Interviewer: The target is PqqD, coenzyme PQQ synthesis protein D, from Microbacteriaceae, possibly just one domain of it: MRVADGVGIEVDGDVVYAAPLPDGPIMVLQGVAALIWTVSAGLERGDVAGVVAERTGADVASIRADIDAFLREMLERGLLVED

The starting binder is a nanobody of 126 residues: QVQLQESGGGLVQAGGSLRLSCAASGNDVRIDTMGWYRQAPGKERELVASISYGGSTNYADSVKGRFTISRDNAKNTVYLQMNSLKPEDTAVYYCAAEAPLPAATPFLGPAGIIYWGQGTQVTVSS

Structure prediction before any mutation:
């Protein structure tokens, strides 16, 4: 996956802001949501949960549904795209 | 998705008043924070005022004492009462609303989305 064309990204401390430019809705991500966004670039959709589980110490089976739903929403909003 | 509909802009003489309204519609998601931003020609968009669901307010220094923000949570509507208007208040005023990201869970932590209105022109003549 990669960030879609025409999406603006800004990072302020540990907060990620992502929006379709120029006037799209602004996604505001902190905590694990920001981590998921950050690691998703350059990964296949199915691989993200494993990386997040490793980084957070969570059991991958317990978090996969949350990660899949988050990524589905990013794809539906056109913020991320699959190759 | 949340849609925002602004109204109440227009032309007014310096020292006059306007009241802006913005209604949020869409899904049944609670709107956490609503507010008003403005953008004058050649300038960046700046916060004017914001109000939380619980009623906590913030104002830009340039509007304190002249502008009052309020909201009706039952109607998901935010209001900006603008008194003692000055020519430097001339701008496009944008309604903004922050809602939880639909996919947010306790594991994900804080995650939200800010929606924008289309803007309403406020012009203050001298």
């Amino acid at each position: 996956m990669r960030v879609a064309d025409g999406v603006g990204i800004e990072v302020d401390g540990d907060v990620v802001y992502a929006a379709p430019l120029p006037d799209g809705p602004i996604m505001v991500l902190q905590g694990v949501a920001a981590l998921i966004w950050t690691v998703s670039a350059g990964l296949e959709r199915g691989d993200v949960a494993g990386v997040v589980a490793e980084r957070t110490g969570a059991d991958v089976a317990s978090i996969r549904a949350d990660i899949d739903a988050f990524l589905r929403e990013m794809l539906e909003r056109g913020l991320l795209v699959e190759d | 998705q949340v849609q925002l509909q602004e109204s109440g802009g227009g032309l007014v003489q310096a020292g006059g008043s306007l009241r802006l309204s913005c209604a949020a519609s869409g899904n049944d998601v609670r709107i956490d924070t609503m507010g008003w931003y403005r953008q004058a020609p050649g300038k960046e968009r700046e916060l004017v005022a914001s109000i939380s669901y619980g009623g906590s307010t913030n104002y830009a220094d340039s509007v304190k004492g002249r502008f009052t923000i309020s909201r009706d949570n039952a109607k998901n509507t935010v209001y900006l009462q603008m008194n003692s208007l000055k020519p430097e208040d001339t701008a496009v005023y944008y309604c903004a609303a922050e809602a939880p990201l639909p996919a947010a869970t306790p594991f994900l932590g804080p995650a939200g989305i800010i929606y924008w209105g289309q803007g309403t022109q406020v012009t203050v003549s001298s």

How does it sit on the target?

Designer: Every structure and outcome here comes from a computed assessment of the interface, not from measurement. Numbering runs sequentially along each chain, without an antibody scheme.

The binder's CDR3 loop makes nearly all the contacts. Leu101 rests against the target's Met27, Phe70, Glu73 and Met74, while Pro102, Ala103 and Thr105 follow the helix carrying target Asp66 and Glu73. Phe107 and Leu108 cover hydrophobic surface around target Val32. The backbones of Leu108, Pro110, Gly112 and Ile114 hydrogen-bond to the target's backbone, along a strand and into the next helix.

Interviewer: Each design is compared with the best so far, the parent sequence. What does swapping the binder's Pro110 to Arg do?

Designer: It gives a predicted gain and becomes the parent sequence. Arginine keeps proline's backbone hydrogen bond and packing with target Gln30, and also reaches target Val28. That reach may help, as may removing proline's rigid ring, though Leu101 loses some contacts.

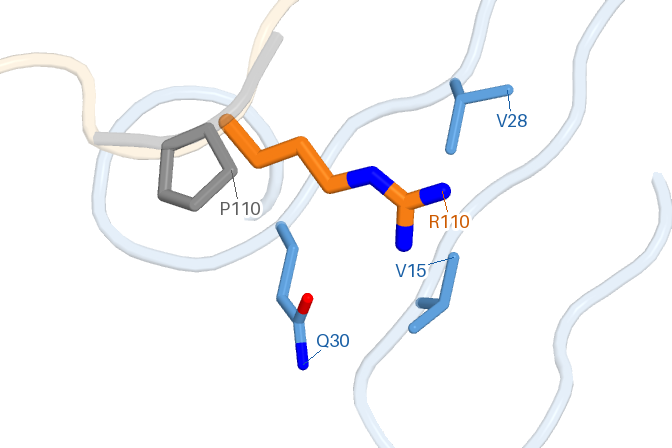
Pro110 to Arg is shown near target Val15, Val28 and Gln30, with the old side chain gray, the new one orange and target residues blue. Here and below, any dashes link polar atoms that lie close in one sampled model; the text goes by what most predictions agree on, which may be fewer bonds.

Interviewer: What about Ala103 to Ser, Arg110 to Pro and Ile113 to Val?

Designer: That design ranks worse. Serine adds a hydrogen bond to target Glu73, but proline gives up target Val28 and valine no longer reaches target Arg77. Undoing the earlier gain is a plausible cause, though it isn't isolated.

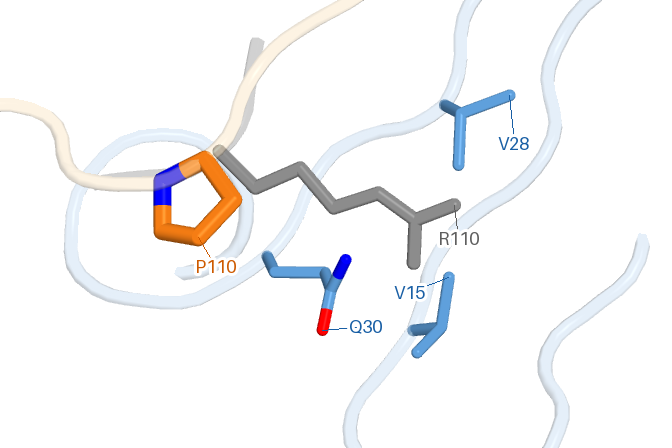
Arg110 to Pro appears beside target Val15, Val28 and Gln30.

Interviewer: And Glu98 to Ile, Ala103 to Leu and Gly112 to Trp?

Designer: The predicted loss is large. Position 98 hardly meets the target either way. Leu103 gains target Phe70 but loses the backbone hydrogen bond to Glu73, and Trp112 leans on target Val28. Leu108 also loses its backbone bonds to target Val32 and Ala33, so the added bulk may displace the loop.

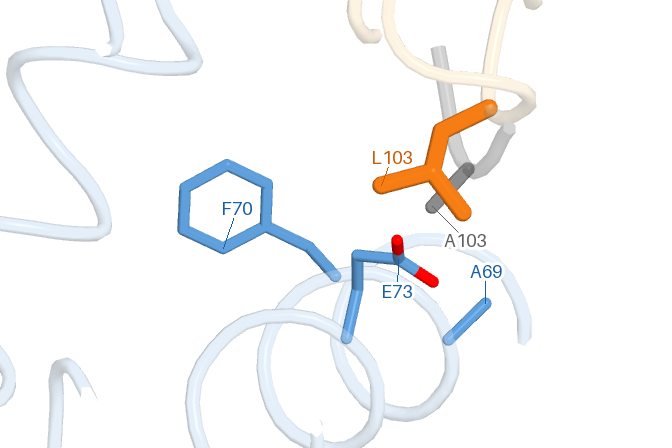
Ala103 to Leu is drawn with target Ala69, Phe70 and Glu73.

Interviewer: How does Pro102 to Arg fare alone?

Designer: It ranks about the same, so the parent sequence stays. Where proline rested on target Glu73, arginine hydrogen-bonds to it through the backbone and forms a salt bridge with target Glu76. Exposed charge pairs compete with water, which may be why this adds so little.

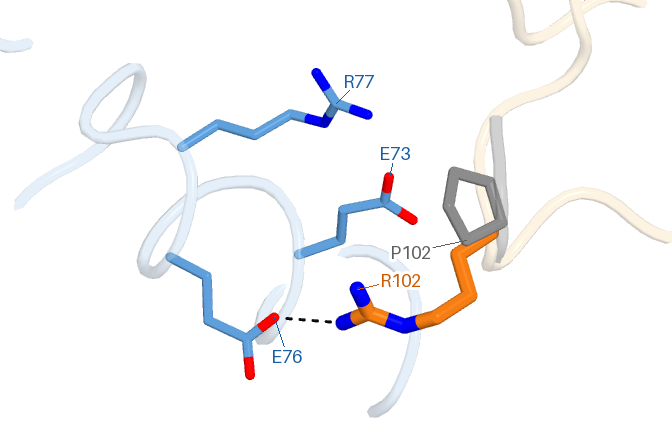
Pro102 to Arg is shown with target Glu73, Glu76 and Arg77.

Interviewer: Take Leu101 to Ile, Pro102 to Val and Gly112 to Asp.

Designer: The modelled interaction gets weaker. Ile101 trades target Arg77 for Met74, while Val102 and Asp112 keep the old contacts. However, the binder's Ala103 comes away from target Ala69 and Glu73, suggesting a poorer fit along the helix.

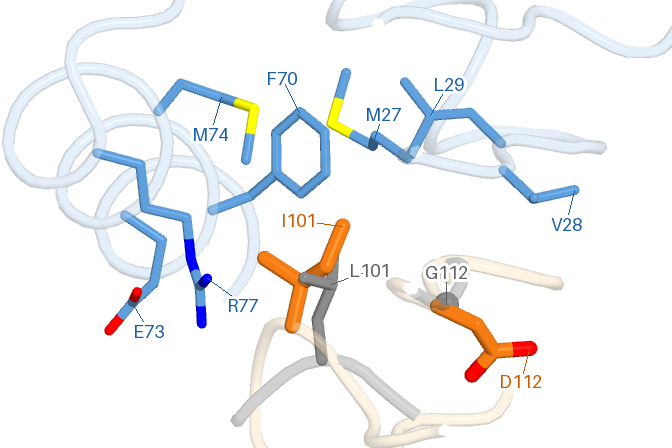
Leu101 to Ile and Gly112 to Asp appear with target Met27, Val28, Phe70 and Glu73.

Interviewer: What happens with Glu98 to Arg, Leu101 to Ala and Leu108 to Phe?

Designer: This is predicted to bind far worse, and no reliable arrangement emerges, so new contacts can't be read. Leu101 was against target Met27 and Leu108 against target Phe70. Shrinking one and enlarging the other could spoil the fit, but the charge reversal at 98 may contribute too.

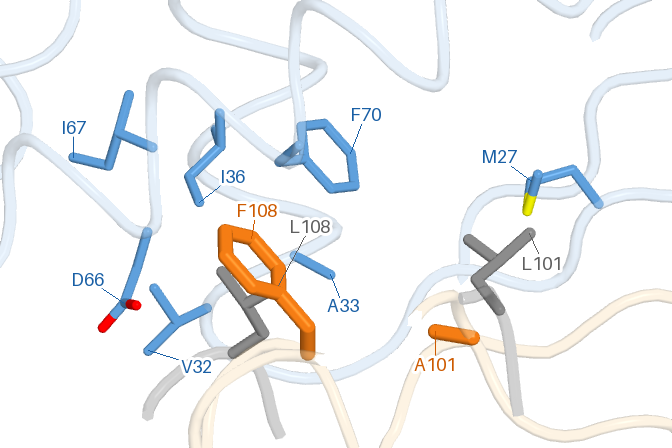
Leu108 to Phe and Leu101 to Ala are drawn near target Met27, Val32, Ala33 and Phe70.

Interviewer: And Pro102 to Arg, Gly112 to Tyr and Ile114 to Val?

Designer: The design ranks better, and all three swaps enter the parent sequence. Arg102 again pairs with target Glu76, although it lies near the like-charged Arg77. Tyr112 keeps the backbone bond to target Val28 and adds packing that glycine can't supply. Val114 sheds side-chain contacts but keeps its backbone bond to target Ile26. Since Arg102 alone is neutral, the strand swaps probably matter, individually or in combination.

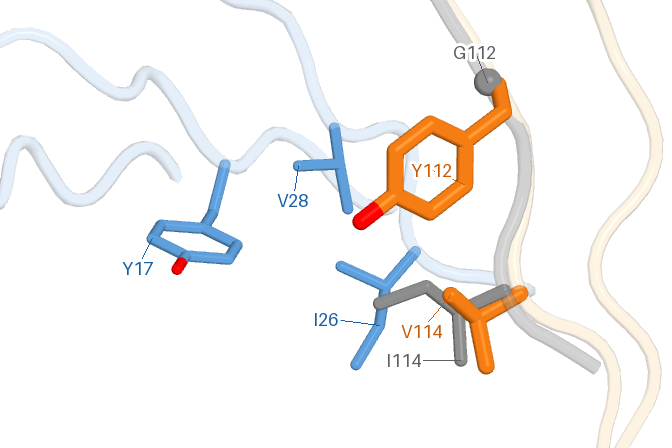
Ile114 to Val and Gly112 to Tyr are shown with target Tyr17, Ile26 and Val28.

Interviewer: What of the binder's Asp28 to Asn, Ala103 to Ser and Arg110 to Ile?

Designer: The ranking is essentially unchanged, and they aren't kept. Position 28, in CDR1, has no lasting target contact before or after. Ser103 adds a hydrogen bond to target Glu73, and Ile110 packs against target Gln30 while preserving the backbone bond. Extra contacts don't guarantee a gain.

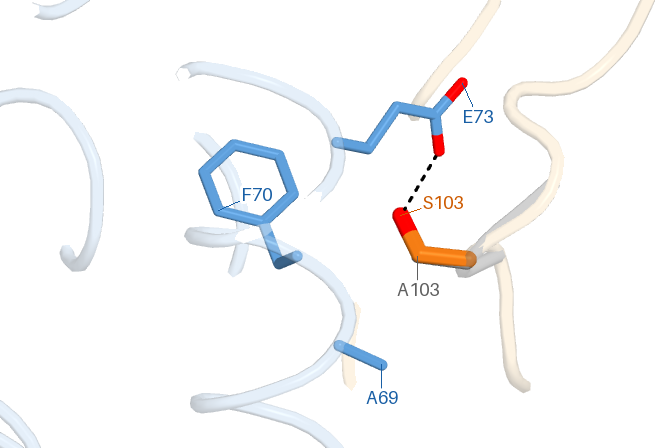
Ala103 to Ser appears beside target Ala69, Phe70 and Glu73.

Interviewer: Suppose only Leu101 to Arg.

Designer: That is computed to be strongly unfavorable. Arginine forms a salt bridge with target Glu73 and still touches Met27 and Phe70, but loses Met74. Leu108 also loses its backbone bond to target Val32. The likely problem is putting a long, charged side chain into a largely hydrophobic patch.

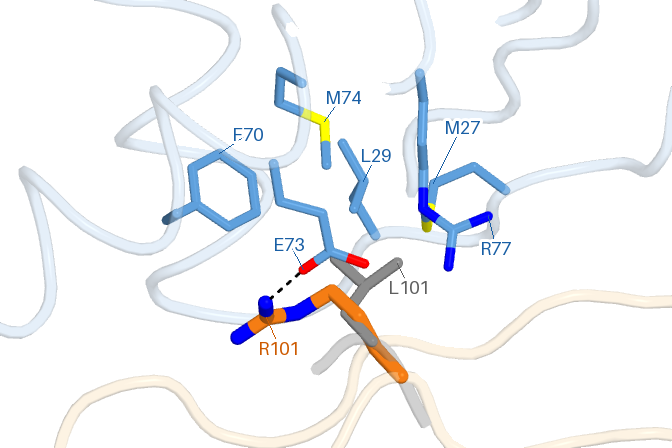
Leu101 to Arg is drawn among target Met27, Phe70, Glu73 and Met74.

Interviewer: How about Leu108 to Phe, Gly109 to Leu and Tyr112 to Met?

Designer: They bring a predicted loss. Phe108 shifts from target Phe70 toward Ile63 and Ile67, losing the backbone bonds to Val32 and Ala33. Leu109 now touches target Ala33 and Asp66, while Thr105 loses Asp66. Met112 keeps tyrosine's contacts, so crowding at the loop's turn seems the likelier cause.

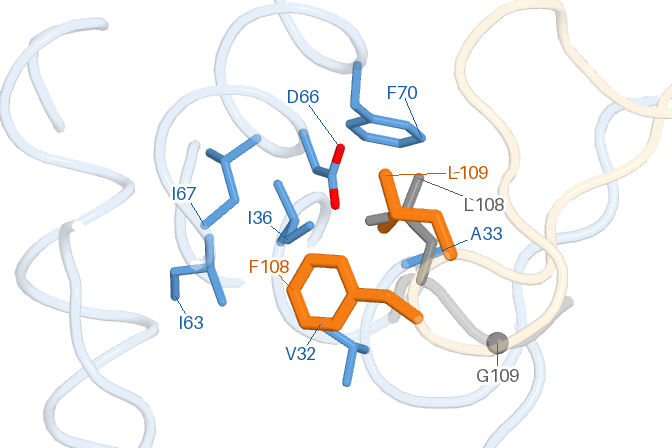
Leu108 to Phe and Gly109 to Leu are shown near target Val32, Ala33, Ile63, Asp66 and Ile67.

Interviewer: And Leu101 to Ile by itself?

Designer: There is no clear predicted change, so leucine stays. Isoleucine drops target Glu73 and Met74 but holds Met27 and Phe70. Covering that pair with a similar nonpolar side chain appears sufficient.

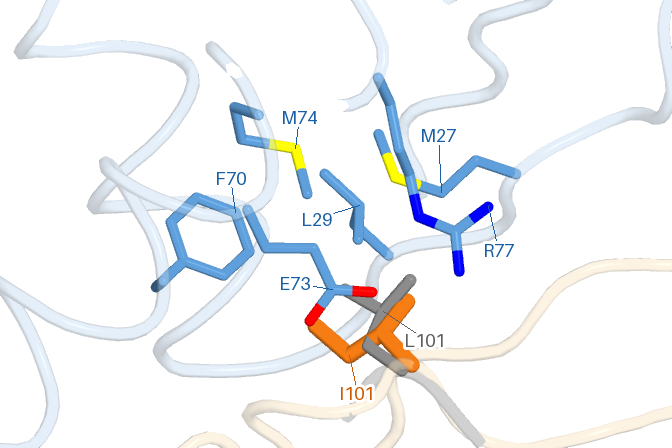
Leu101 to Ile appears with target Met27, Phe70, Glu73 and Met74.

Interviewer: What comes of Arg110 to Gln, Ile113 to Ala and Val114 to His?

Designer: The design ranks level with the parent sequence, which stands. Gln110 and His114 retain the backbone bonds to target Gln30 and Ile26. Ala113 gives up most of isoleucine's packing on target Pro25, Met27 and Arg77. This stretch seems to depend more on its backbone than on these side chains.

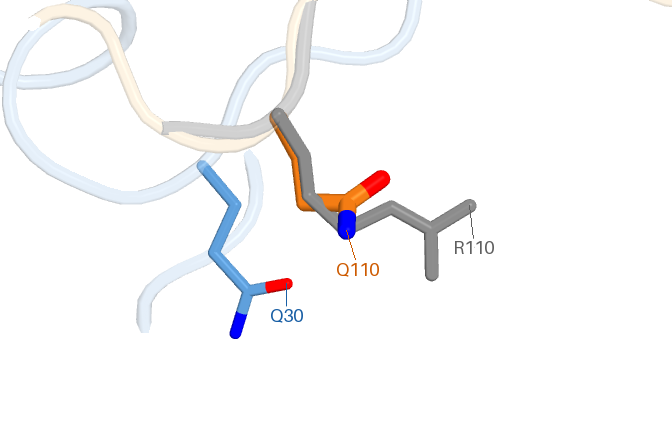
Arg110 to Gln is drawn beside target Gln30.

Interviewer: Consider Arg102 to Phe, Ala111 to Ser and Tyr112 to Trp.

Designer: Together they are computed to be unfavorable. Phe102 abandons target Glu73 and Glu76 for Ala33 and Phe70, and Leu101 loses Phe70. Ser111 gains a hydrogen bond to the backbone of target Gln30, and Trp112 keeps Val28. Phenylalanine may be competing for the surface Leu101 covered.

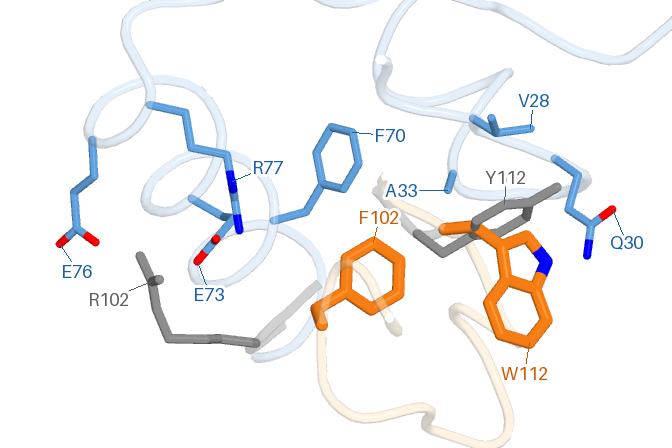
Tyr112 to Trp and Arg102 to Phe are shown with target Val28, Ala33, Phe70, Glu73 and Glu76.

Interviewer: What does Leu101 to Asn do?

Designer: The modelled interaction gets much weaker. Asparagine hydrogen-bonds to target Glu73 but leaves Met27, Phe70 and Met74. Although close to leucine in size, it is polar, and its bond apparently can't replace the hydrophobic packing.

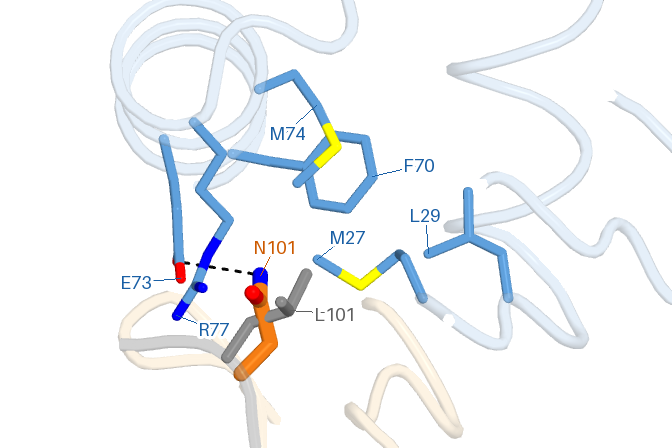
Leu101 to Asn appears among target Met27, Phe70, Glu73 and Met74.

Interviewer: And Phe107 to Ile, Leu108 to Ile and Tyr112 to Arg?

Designer: That combination is predicted to bind worse. Ile107 no longer reaches target Val32, and Ile108 loses the backbone bond to it. Arg112 keeps target Val28, but Arg110 loses its backbone bond to target Gln30. Side chains that branch close to the backbone may suit this turn poorly.

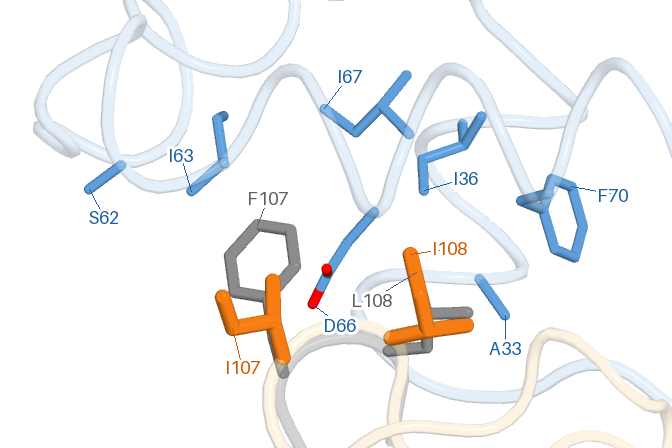
Leu108 to Ile and Phe107 to Ile are drawn near target Ala33, Ile63, Asp66 and Phe70.

Interviewer: How do Leu101 to Gln, Leu108 to Trp and Arg110 to Glu do?

Designer: They rank far worse, with no dependable placement on the target. The leucines covered target Phe70, and Arg110 bonded to the backbone of target Gln30. A polar residue at 101 and bulk at 108 echo earlier losses, but their shares can't be separated from glutamate's.

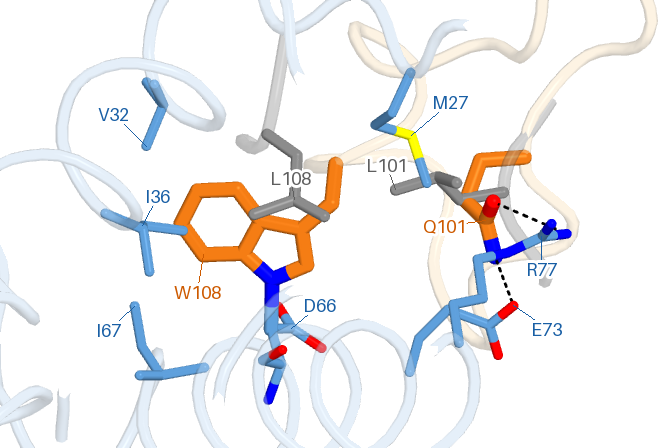
Leu108 to Trp and Leu101 to Gln are shown with target Met27, Val32, Ile67 and Glu73.

Interviewer: What about Leu101 to Tyr, Thr105 to Leu and Ile113 to Phe?

Designer: A large predicted loss follows. Tyr101 loses target Met27 and Met74, Leu105 can't make threonine's hydrogen bond to target Asp66, and Phe113 leaves target Pro25. Arg102 also loses its bonds to target Glu73 and Glu76, so the loop seems to loosen along the helix.

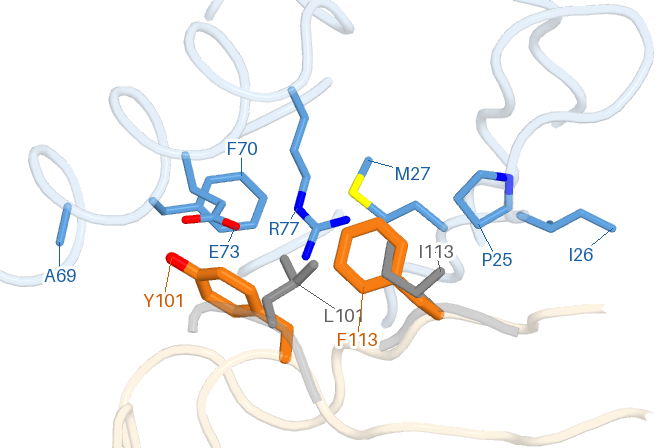
Leu101 to Tyr and Ile113 to Phe appear with target Pro25, Met27, Phe70, Glu73 and Arg77.

Interviewer: And Leu101 to Phe, Arg110 to Asn and Ile113 to Phe?

Designer: This design ranks worse. Phe101 trades target Met74 for Leu29, Asn110 adds a hydrogen bond to target Gln30, and Phe113 extends to target Leu79. The contacts don't explain the loss, though two rings around target Met27 might be crowded.

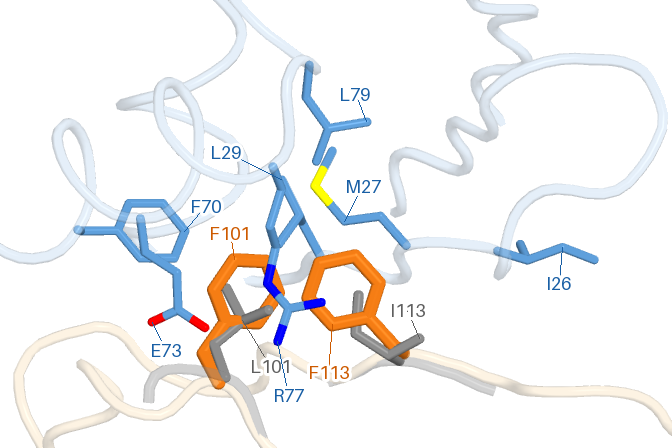
Leu101 to Phe and Ile113 to Phe are drawn near target Met27, Leu29, Phe70 and Leu79.

Interviewer: What is the effect of the binder's Met34 to Phe, Ala103 to Ser and Ile113 to Thr?

Designer: The modelled interaction gets stronger, and all three are kept. Ser103 adds a hydrogen bond to target Glu73. Thr113 gives up target Met27, keeps Pro25 and hydrogen-bonds to Arg77. Small hydroxyl side chains plausibly suit these charged neighbors, although Ser103 also appears in designs that don't improve. Position 34, in CDR1, has no stable target contact, so any effect there is presumably indirect.

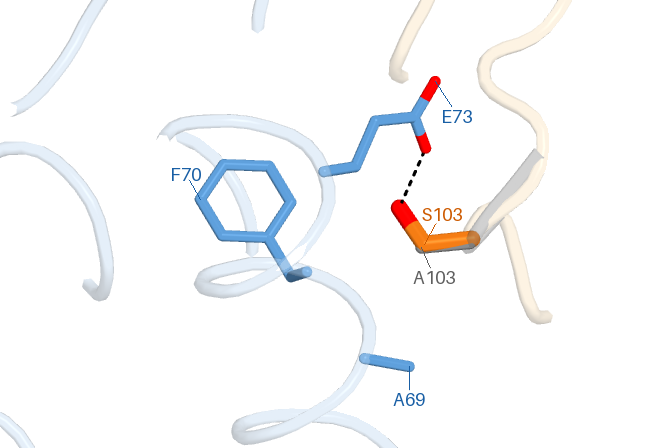
Ala103 to Ser is shown beside target Ala69, Phe70 and Glu73.

Interviewer: Which design comes out best overall?

Designer: That last one, which ranks far better than the start and has a confidently predicted interface. It carries Met34 to Phe, Pro102 to Arg, Ala103 to Ser, Pro110 to Arg, Gly112 to Tyr, Ile113 to Thr and Ile114 to Val.

Its sequence is: QVQLQESGGGLVQAGGSLRLSCAASGNDVRIDTFGWYRQAPGKERELVASISYGGSTNYADSVKGRFTISRDNAKNTVYLQMNSLKPEDTAVYYCAAEAPLRSATPFLGRAYTVYWGQGTQVTVSS

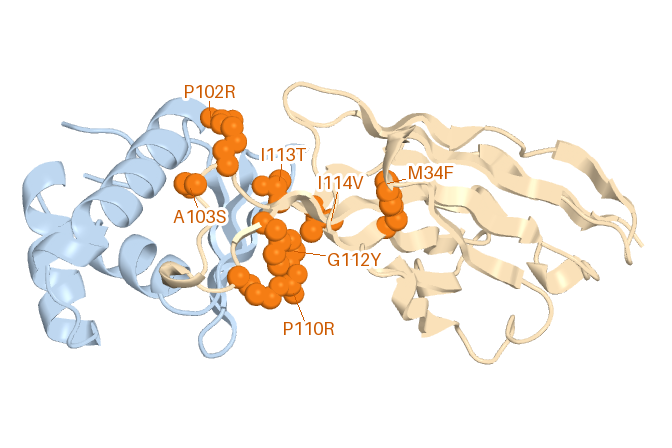
The whole final complex shows the target in pale blue, the binder in pale orange and side chains that differ from the start as orange spheres.

Interviewer: So what does this target want from a binder?

Designer: The predictions favor a CDR3 whose backbone pairs with target Ile26, Val28, Gln30, Val32 and Ala33. The clearest side-chain preference is at binder position 101, where leucine or isoleucine should cover target Met27 and Phe70.

Other preferences rest mostly on combined swaps. They favor keeping Phe107, Leu108 and Gly109 at the turn, with Tyr112 over target Val28. Hydroxyl groups at 103, 105 and 113 suit target Glu73, Asp66 and Arg77 respectively. Arg102 can pair with target Glu76, though alone it brings no predicted gain. Positions 110 and 114 appear tolerant, but arginine is favored over proline at 110.

The predictions argue against polar or charged residues at 101, even when they bond to target Glu73, and less firmly against aromatic rings at 101 or 108. Also avoid added bulk that gains contacts at the expense of the loop's backbone hydrogen bonds.